User: What surface does this nanobody cover on its target, a bacterial DUF1579 domain-containing protein?

Target: MITLLFTTSLVQASQTPACNTEQHRAFDFWLGNWQVFKADGSLAGSNRISLAQNGCVLTEQYRTPGGFNGQSLNMFDSNRGLWHQTWVDNSGSLLLLEGNIVDNDMLLSGAITTAEGEVQQQRIRWTPNQDGSIRQHWQAQMADGNWVTLFDGLYKKVADHNKEGN

Starting nanobody: QVQLVESGGGLVQPGGSLRLSCAASGFLFIMYSMNWYRQVPGQGLEWVTSISTSGITKYADSVKGRFTVSRDNPKSTVSLQMNSLKPEDTGVYYCMAELEAYGENKHWGQGTQVTVSS

This is the structural model for those sequences.
Amino acid sequence: MITLLFTTSLVQASQTPACNTEQHRAFDFWLGNWQVFKADGSLAGSNRISLAQNGCVLTEQYRTPGGFNGQSLNMFDSNRGLWHQTWVDNSGSLLLLEGNIVDNDMLLSGAITTAEGEVQQQRIRWTPNQDGSIRQHWQAQMADGNWVTLFDGLYKKVADHNKEGN
Amino acid sequence: QVQLVESGGGLVQPGGSLRLSCAASGFLFIMYSMNWYRQVPGQGLEWVTSISTSGITKYADSVKGRFTVSRDNPKSTVSLQMNSLKPEDTGVYYCMAELEAYGENKHWGQGTQVTVSS
Repeated sequence: MITLLFTTSLVQASQTPACNTEQHRAFDFWLGNWQVFKADGSLAGSNRISLAQNGCVLTEQYRTPGGFNGQSLNMFDSNRGLWHQTWVDNSGSLLLLEGNIVDNDMLLSGAITTAEGEVQQQRIRWTPNQDGSIRQHWQAQMADGNWVTLFDGLYKKVADHNKEGN
Repeated sequence: QVQLVESGGGLVQPGGSLRLSCAASGFLFIMYSMNWYRQVPGQGLEWVTSISTSGITKYADSVKGRFTVSRDNPKSTVSLQMNSLKPEDTGVYYCMAELEAYGENKHWGQGTQVTVSS
């Protein structure tokens, strides 16, 4: 006589974050509220970088005193093993950038098409410094192959607006 | 190759009109604010007007109501309509592009002469 016992285990679903790997945290040095300074030391703007989507996305909100603003979504695409950034702004610009960590820096690049139909490579490098500041170096490649600096600036941390009350 | 090329300057009578144009190439025009400056004889470089990437315009007090700046992003051009011209508007007019998000990368044209003379 064979008795079949059905045991039903109710396993409580764990809310393990889907994006908790080392690769997903590789851009976390950029999190925070920042003042962004030009190479001459004057203020360029302010930038707020926050986690969203349970840590799967870093959001960027950039503003200048002159009324320019833009935002980006940044994520590690596990299927391709690459970081992706989509940038949009109030001038109607779109930048699509991809890349990864190189020598402790985040290096993202992508192509744009000018109004003349010329394809121009862009690259941005974020370098975390030991004092907690970040260098952001944005370059475009000219037709002769030379890279020209568009922006070479310094992020300095602002005191957090909220110590999130828990 | 980055270029800004001004055109439309010339000799005009007081009270007349001119339309300046600036053609841009070799950079992502839509990310740049566009500016007009002028070099008046015997004076320094003077800011005249700007138009932001989002189309917000600003004018020096001396030209408000007489000058109108506009941009055509698909054609990568900025224009300056100058009406009710005065002798004190005489000068070399320069187009300048500035990367608005960060303000560091600037490009200058070679200028176009405007002469207002009776």

Expert: It covers a face of beta strands and adjoining loops. CDR3 lies against the target's aromatic Y62, F68, W138 and F151, while CDR1 reaches across to S91, I112 and E116. Numbering is sequential along each chain, rather than following an antibody scheme. All structures and binding outcomes here are computed, and none has been measured.

User: Each trial alters the parent sequence, meaning the best nanobody so far. Y102W in CDR3: good idea or bad idea for binding?

Expert: Bad idea; predicted binding drops. The binder's Y102 nestles against target Y62, W138 and F151, whereas the tryptophan variant has no reliable placement. Its double ring may be too bulky for that space.

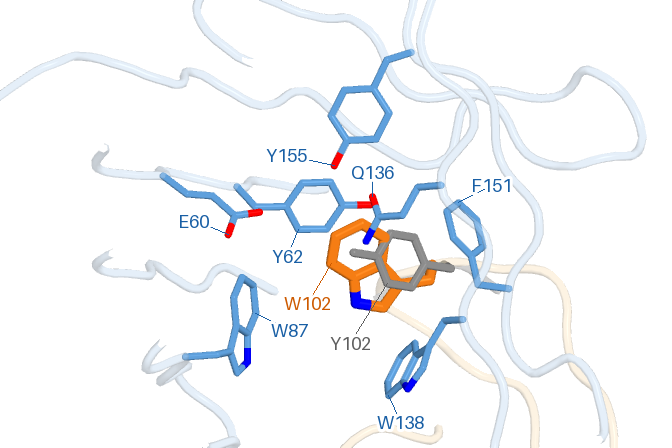
Y102W near target Y62, W138 and F151, with the old side chain gray, the new one orange and target residues blue. In every panel, a dashed line is a polar contact in that particular model; the text follows the consensus of the predictions, so the two can differ.

User: Is the A101M variant, also in CDR3, an improvement over the parent sequence?

Expert: Yes, a predicted improvement, and it is carried forward. Alanine touches target F68 and makes a backbone hydrogen bond to Y62. Methionine keeps both and adds packing against Y62, W87 and W138. Its flexible, nonpolar chain probably fills space among these rings, outweighing a lost contact between binder E104 and target A39.

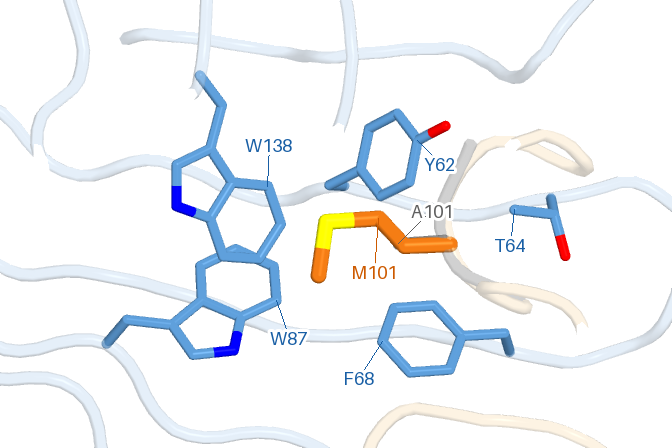
A101M with target Y62, F68, W87 and W138.

User: Do L28F in CDR1 and E104N in CDR3 together bring about stronger binding?

Expert: No, modelled binding weakens. Phenylalanine rests on target I112, as leucine does. Binder E104 lies against target K38 and F151 and hydrogen-bonds to the A39 backbone, but the shorter, uncharged asparagine only grazes L150, F151 and D152. That loss is a plausible cause, though neither substitution is tested alone.

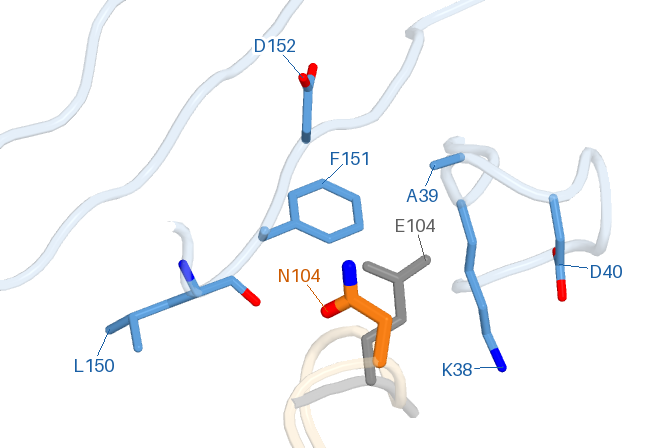
E104N with target K38, A39, F151 and D152.

User: Where does M31N, in CDR1, land relative to the parent sequence?

Expert: Far below it in predicted binding. Methionine contacts target S93 and W138; asparagine instead hydrogen-bonds to Q120 and touches L150 as the nanobody shifts. Binder G26, L28 and I30 lose their holds on target E116, I112 and S93, respectively, and new contacts elsewhere apparently fail to compensate.

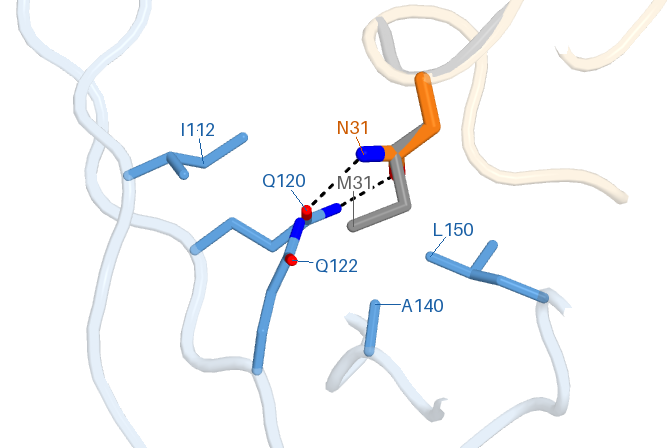
M31N near target Q120 and L150, with the old binder laid onto the new pose.

User: Y102H with N105Y, both in CDR3: good idea or bad idea?

Expert: Bad idea, as computed binding falls. In the parent sequence, Y102 hydrogen-bonds to target Q136 besides touching three aromatic rings; histidine retains only F151. Binder N105 contacts target L150 and the T149 backbone, while tyrosine meets K38 and F151. The nanobody docks differently, and the two effects cannot be separated.

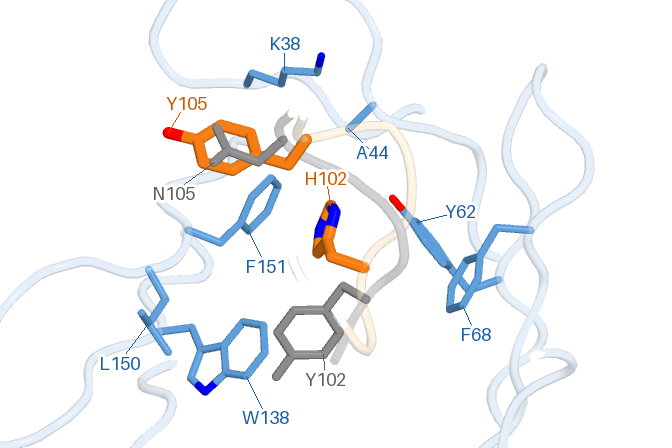
Y102H and N105Y near target K38 and F151, with the old binder laid onto the new pose.

User: Is M31E an improvement over the parent sequence?

Expert: No, the prediction is a large step backward. Methionine's contacts with target S93 and W138 give way to a complex with no dependable arrangement. A negative charge may be costly to bury beside that tryptophan.

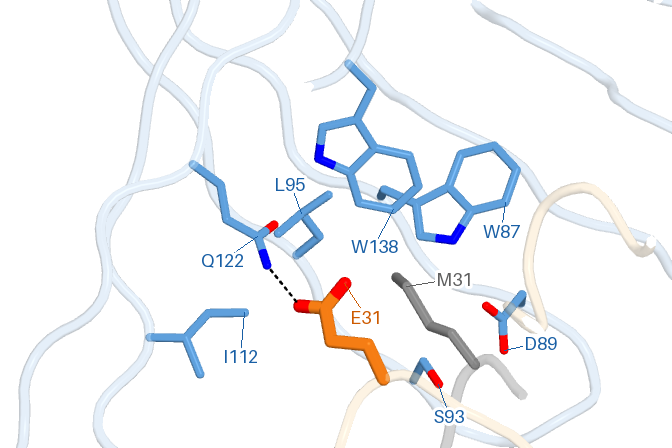
M31E with target D89, S93, L95 and W138.

User: Does E100Y, in CDR3, bring about stronger binding?

Expert: No, predicted binding weakens sharply. Glutamate lies against target F68, and although tyrosine could in principle stack there, the variant cannot be placed with confidence. That lone contact does not explain so large a loss.

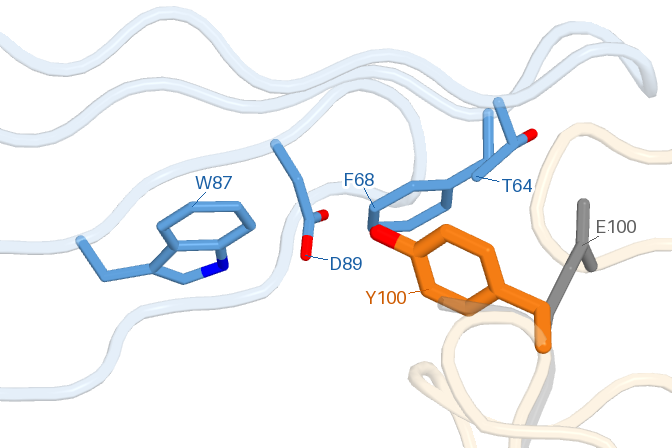
E100Y near target F68 and W87, with the variant laid onto the earlier design's pose.

User: Where does E100D combined with M101A land?

Expert: Far below the parent sequence in the modelling, with no trustworthy pose. Aspartate keeps the charge beside target F68 but shortens the reach, while alanine removes the chain that fits among Y62, W87 and W138. Undoing A101M probably hurts, so aspartate's share is unclear.

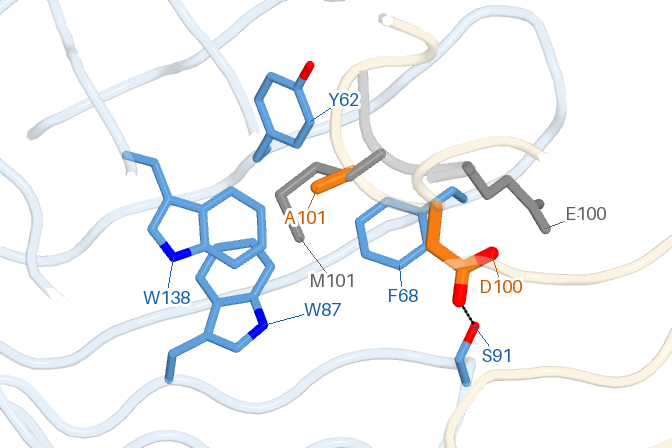
M101A and E100D with target Y62, F68, W87 and W138.

User: T53Y in CDR2: good idea or bad idea?

Expert: Bad idea; expected binding drops steeply. Threonine touches target S91. Tyrosine hydrogen-bonds to D89 and reaches S93 and I112, but the nanobody moves: its I30 and M31 leave target S93, and its G26 releases E116. The large ring seems to win its contacts at CDR1's expense.

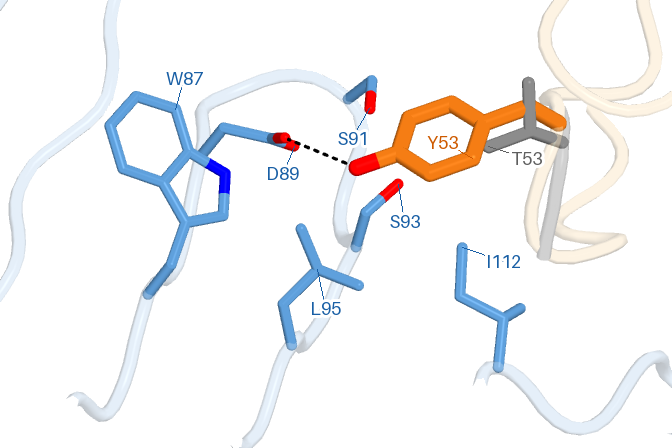
T53Y near target D89, S93 and I112, with the old binder laid onto the new pose.

User: Is the F27Y variant, in CDR1, an improvement?

Expert: No, it is a major step backward in predicted binding. Phenylalanine only brushes target T114, while tyrosine presses against T114 and Q120. However, binder G26 loses its backbone hydrogen bond to target E116, suggesting that accommodating the hydroxyl disturbs the neighbouring backbone.

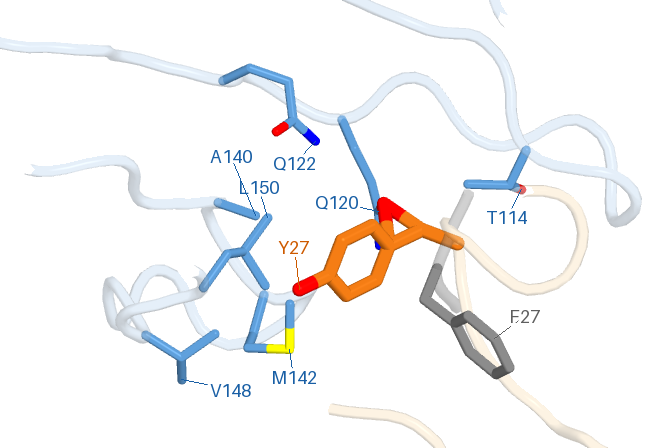
F27Y with target T114 and Q120.

User: Does I30T, in the same loop, bring about stronger binding?

Expert: No, computed binding weakens. Isoleucine leans on target S93 and hydrogen-bonds through its backbone to S91. Threonine scarcely reaches either, and the bond from binder G26 to target E116 disappears. The larger nonpolar side chain probably helps seat the loop.

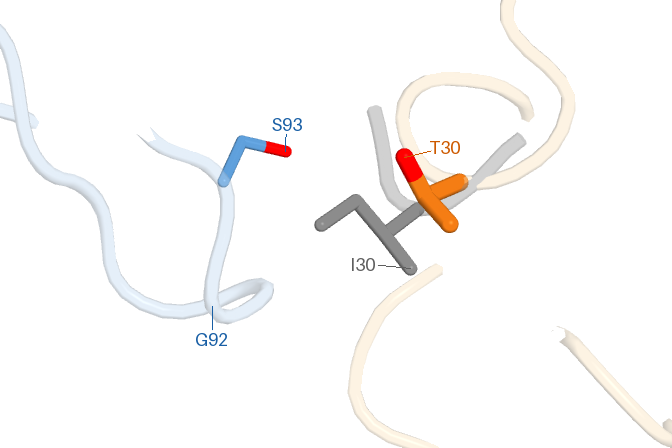
I30T beside target G92 and S93.

User: Where does E100Q land relative to the parent sequence?

Expert: Far below it, by prediction. Glutamine keeps the contact with target F68 and adds S91, yet the nanobody shifts, and CDR1 loses contacts with target E116, I112 and S93 while picking up others. Since the two side chains are similar in size, glutamate's charge may matter, although no charged partner is evident.

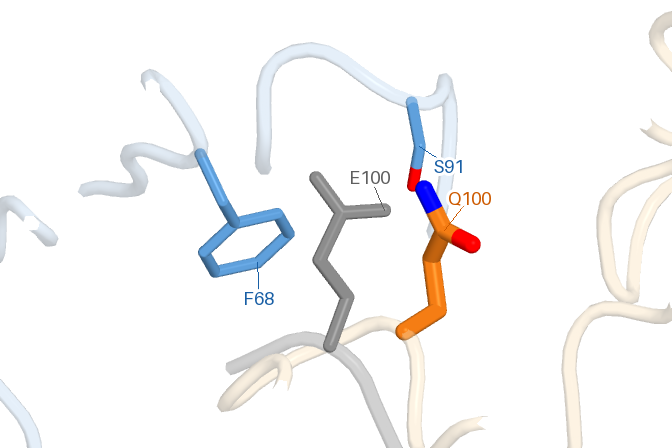
E100Q with target F68 and S91.

User: E100N plus Y102V: good idea or bad idea?

Expert: Bad idea, with a large predicted drop. Asparagine still meets target F68, but valine keeps only F151, giving up tyrosine's contacts with Y62, W138 and Q136, and the binding orientation changes. Losing either the charge or the ring could be responsible.

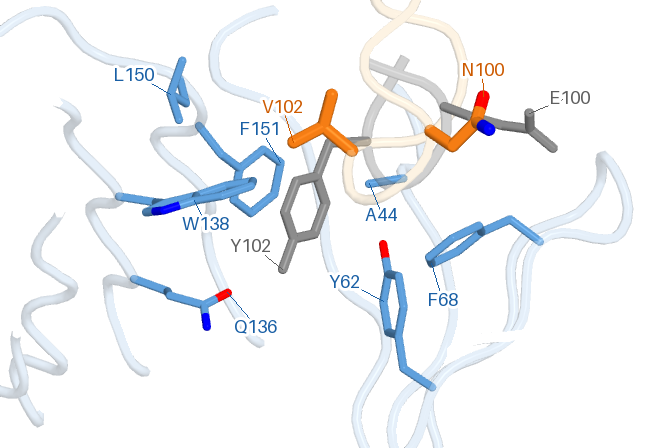
Y102V and E100N with target Y62, F68, W138 and F151.

User: Is L28Y an improvement over the parent sequence?

Expert: Yes, modelled binding improves, and L28Y joins A101M in the parent sequence. Tyrosine preserves leucine's packing on target I112 and adds a hydrogen bond to the L94 backbone, although binder M101 loses its packing against target Y62. The hydroxyl, which phenylalanine lacks, likely secures the ring to that strand.

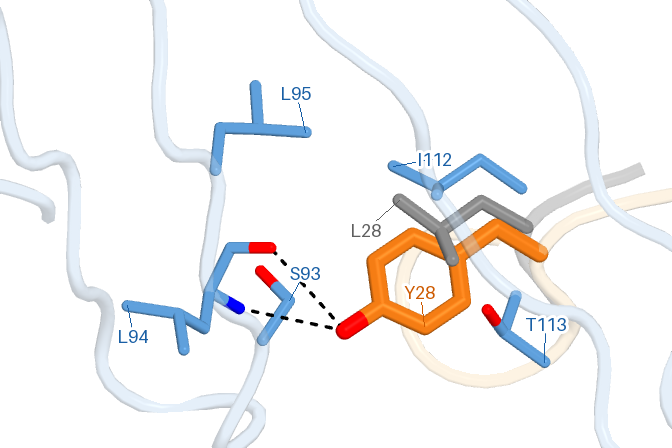
L28Y with target S93, L94 and I112.

User: Does N105P bring about stronger binding?

Expert: No, predicted binding is much weaker. Asparagine rests against target L150, whereas proline makes no consistent contact, and binder I30 also comes away from target S93. Proline restricts the backbone and lacks an amide hydrogen, so it may distort CDR3.

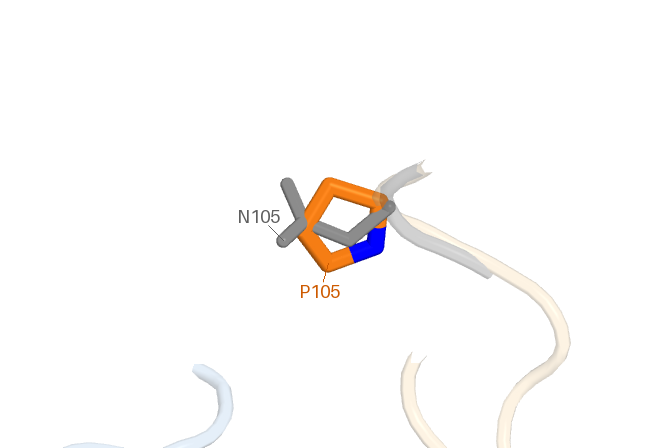
N105P, with the old binder laid onto the new pose and no target residue close enough to be drawn.

User: Where does G103I, in CDR3, land?

Expert: Below the parent sequence in computed binding. Glycine hardly touches target K38, while the isoleucine backbone hydrogen-bonds to it. Binder M101 and Y102 also gain packing on target Y62 and V36, respectively. These gains leave the decline unexplained; perhaps a branched side chain strains the loop.

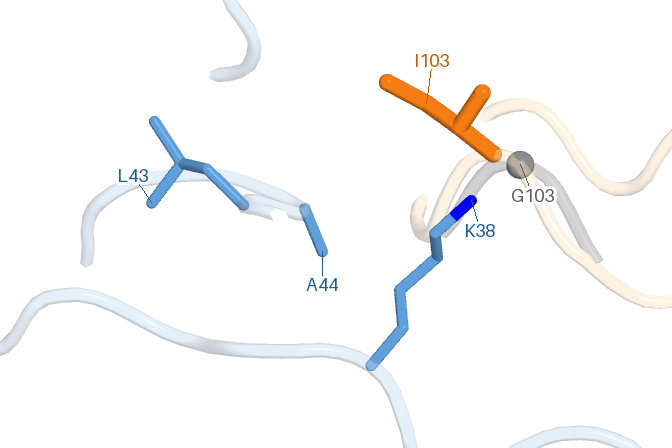
G103I with target K38, L43 and A44.

User: Y28Q with N105Y: good idea or bad idea?

Expert: Bad idea; predicted binding falls a long way. Glutamine stays on target I112 but loses tyrosine's bond to the L94 backbone. The new tyrosine at binder position 105 keeps target L150 and adds V148, while binder M31 leaves target L95. The missing hydrogen bond may contribute, but either substitution could be costly.

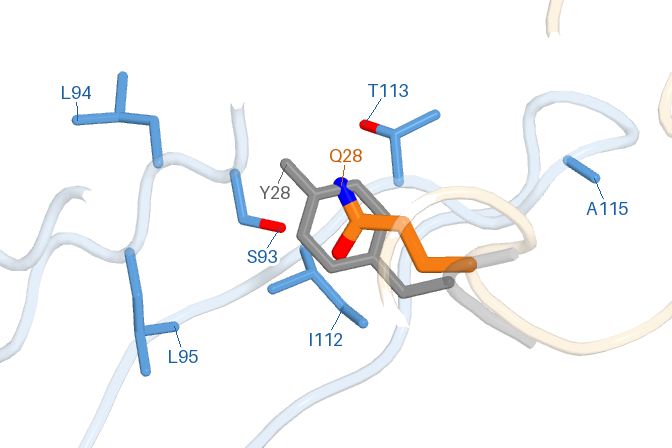
Y28Q with target L94 and I112.

User: Is M31Q together with G103Q an improvement?

Expert: Yes, a predicted improvement, and both are kept. At binder position 31, glutamine trades methionine's packing on target L95 and W138 for a hydrogen bond to S93, which it still lies against. At 103, glycine's faint contact with target K38 gives way to a hydrogen bond with the A44 backbone. Binder S25 also gains contact with target E116, and binder F27 and S76 with target A115.

Glutamine at 31 may suit because it is longer than asparagine and, unlike glutamate, neutral. Still, neither substitution can be credited alone.

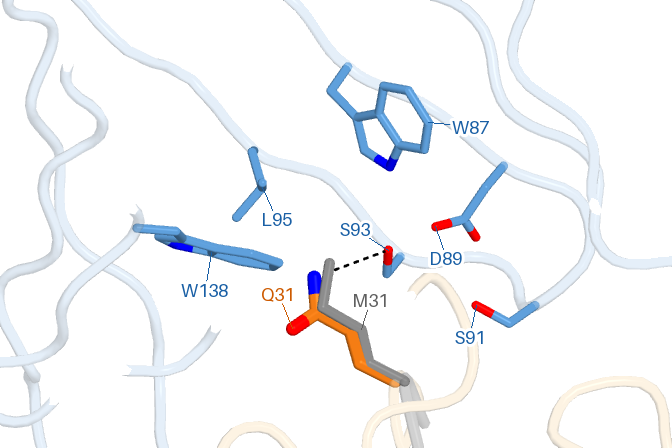
M31Q with target S93, L95 and W138.

User: Which design is best overall?

Expert: The one carrying L28Y, M31Q, A101M and G103Q. It has a confidently modelled interface and is predicted to bind far better than the starting nanobody.

Final sequence: QVQLVESGGGLVQPGGSLRLSCAASGFYFIQYSMNWYRQVPGQGLEWVTSISTSGITKYADSVKGRFTVSRDNPKSTVSLQMNSLKPEDTGVYYCMAELEMYQENKHWGQGTQVTVSS

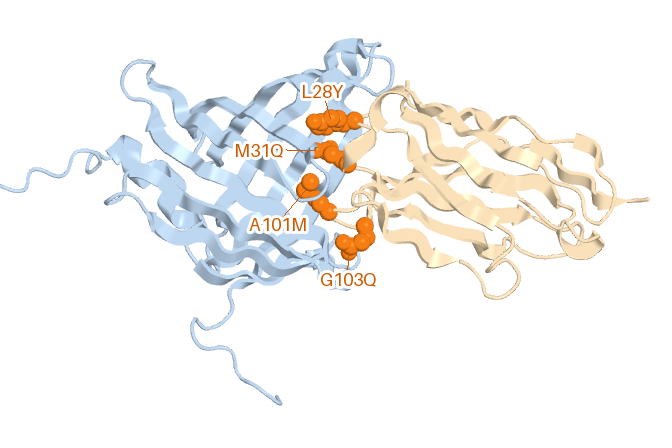
The whole final complex, with the target pale blue, the binder pale orange and side chains that differ from the start as orange spheres.

User: What does this target want from a binder?

Expert: In CDR3, the predictions favor a flexible, nonpolar methionine at 101 among target Y62, F68, W87 and W138, and a tyrosine at 102 that packs against aromatic rings and hydrogen-bonds to Q136. They also favor keeping glutamate at 100, beside target F68. Binder L99 and N105 cover target L150, and binder E104 lies along target K38 and F151.

In CDR1, they favor tyrosine at 28, bridging target I112 and the L94 backbone, with phenylalanine at 27 and isoleucine at 30. Glutamines at 31 and 103, hydrogen-bonding to target S93 and the A44 backbone, are supported only as a pair.

They argue against tryptophan at binder position 102, tyrosine at 27, 53 or 100, asparagine or glutamate at 31, threonine at 30, glutamine at 100, isoleucine at 103 and proline at 105. New contacts often accompany weaker predicted binding when CDR1 loses its grip, so the models favor substitutions that add packing or a hydrogen bond while leaving binder G26 bonded to target E116.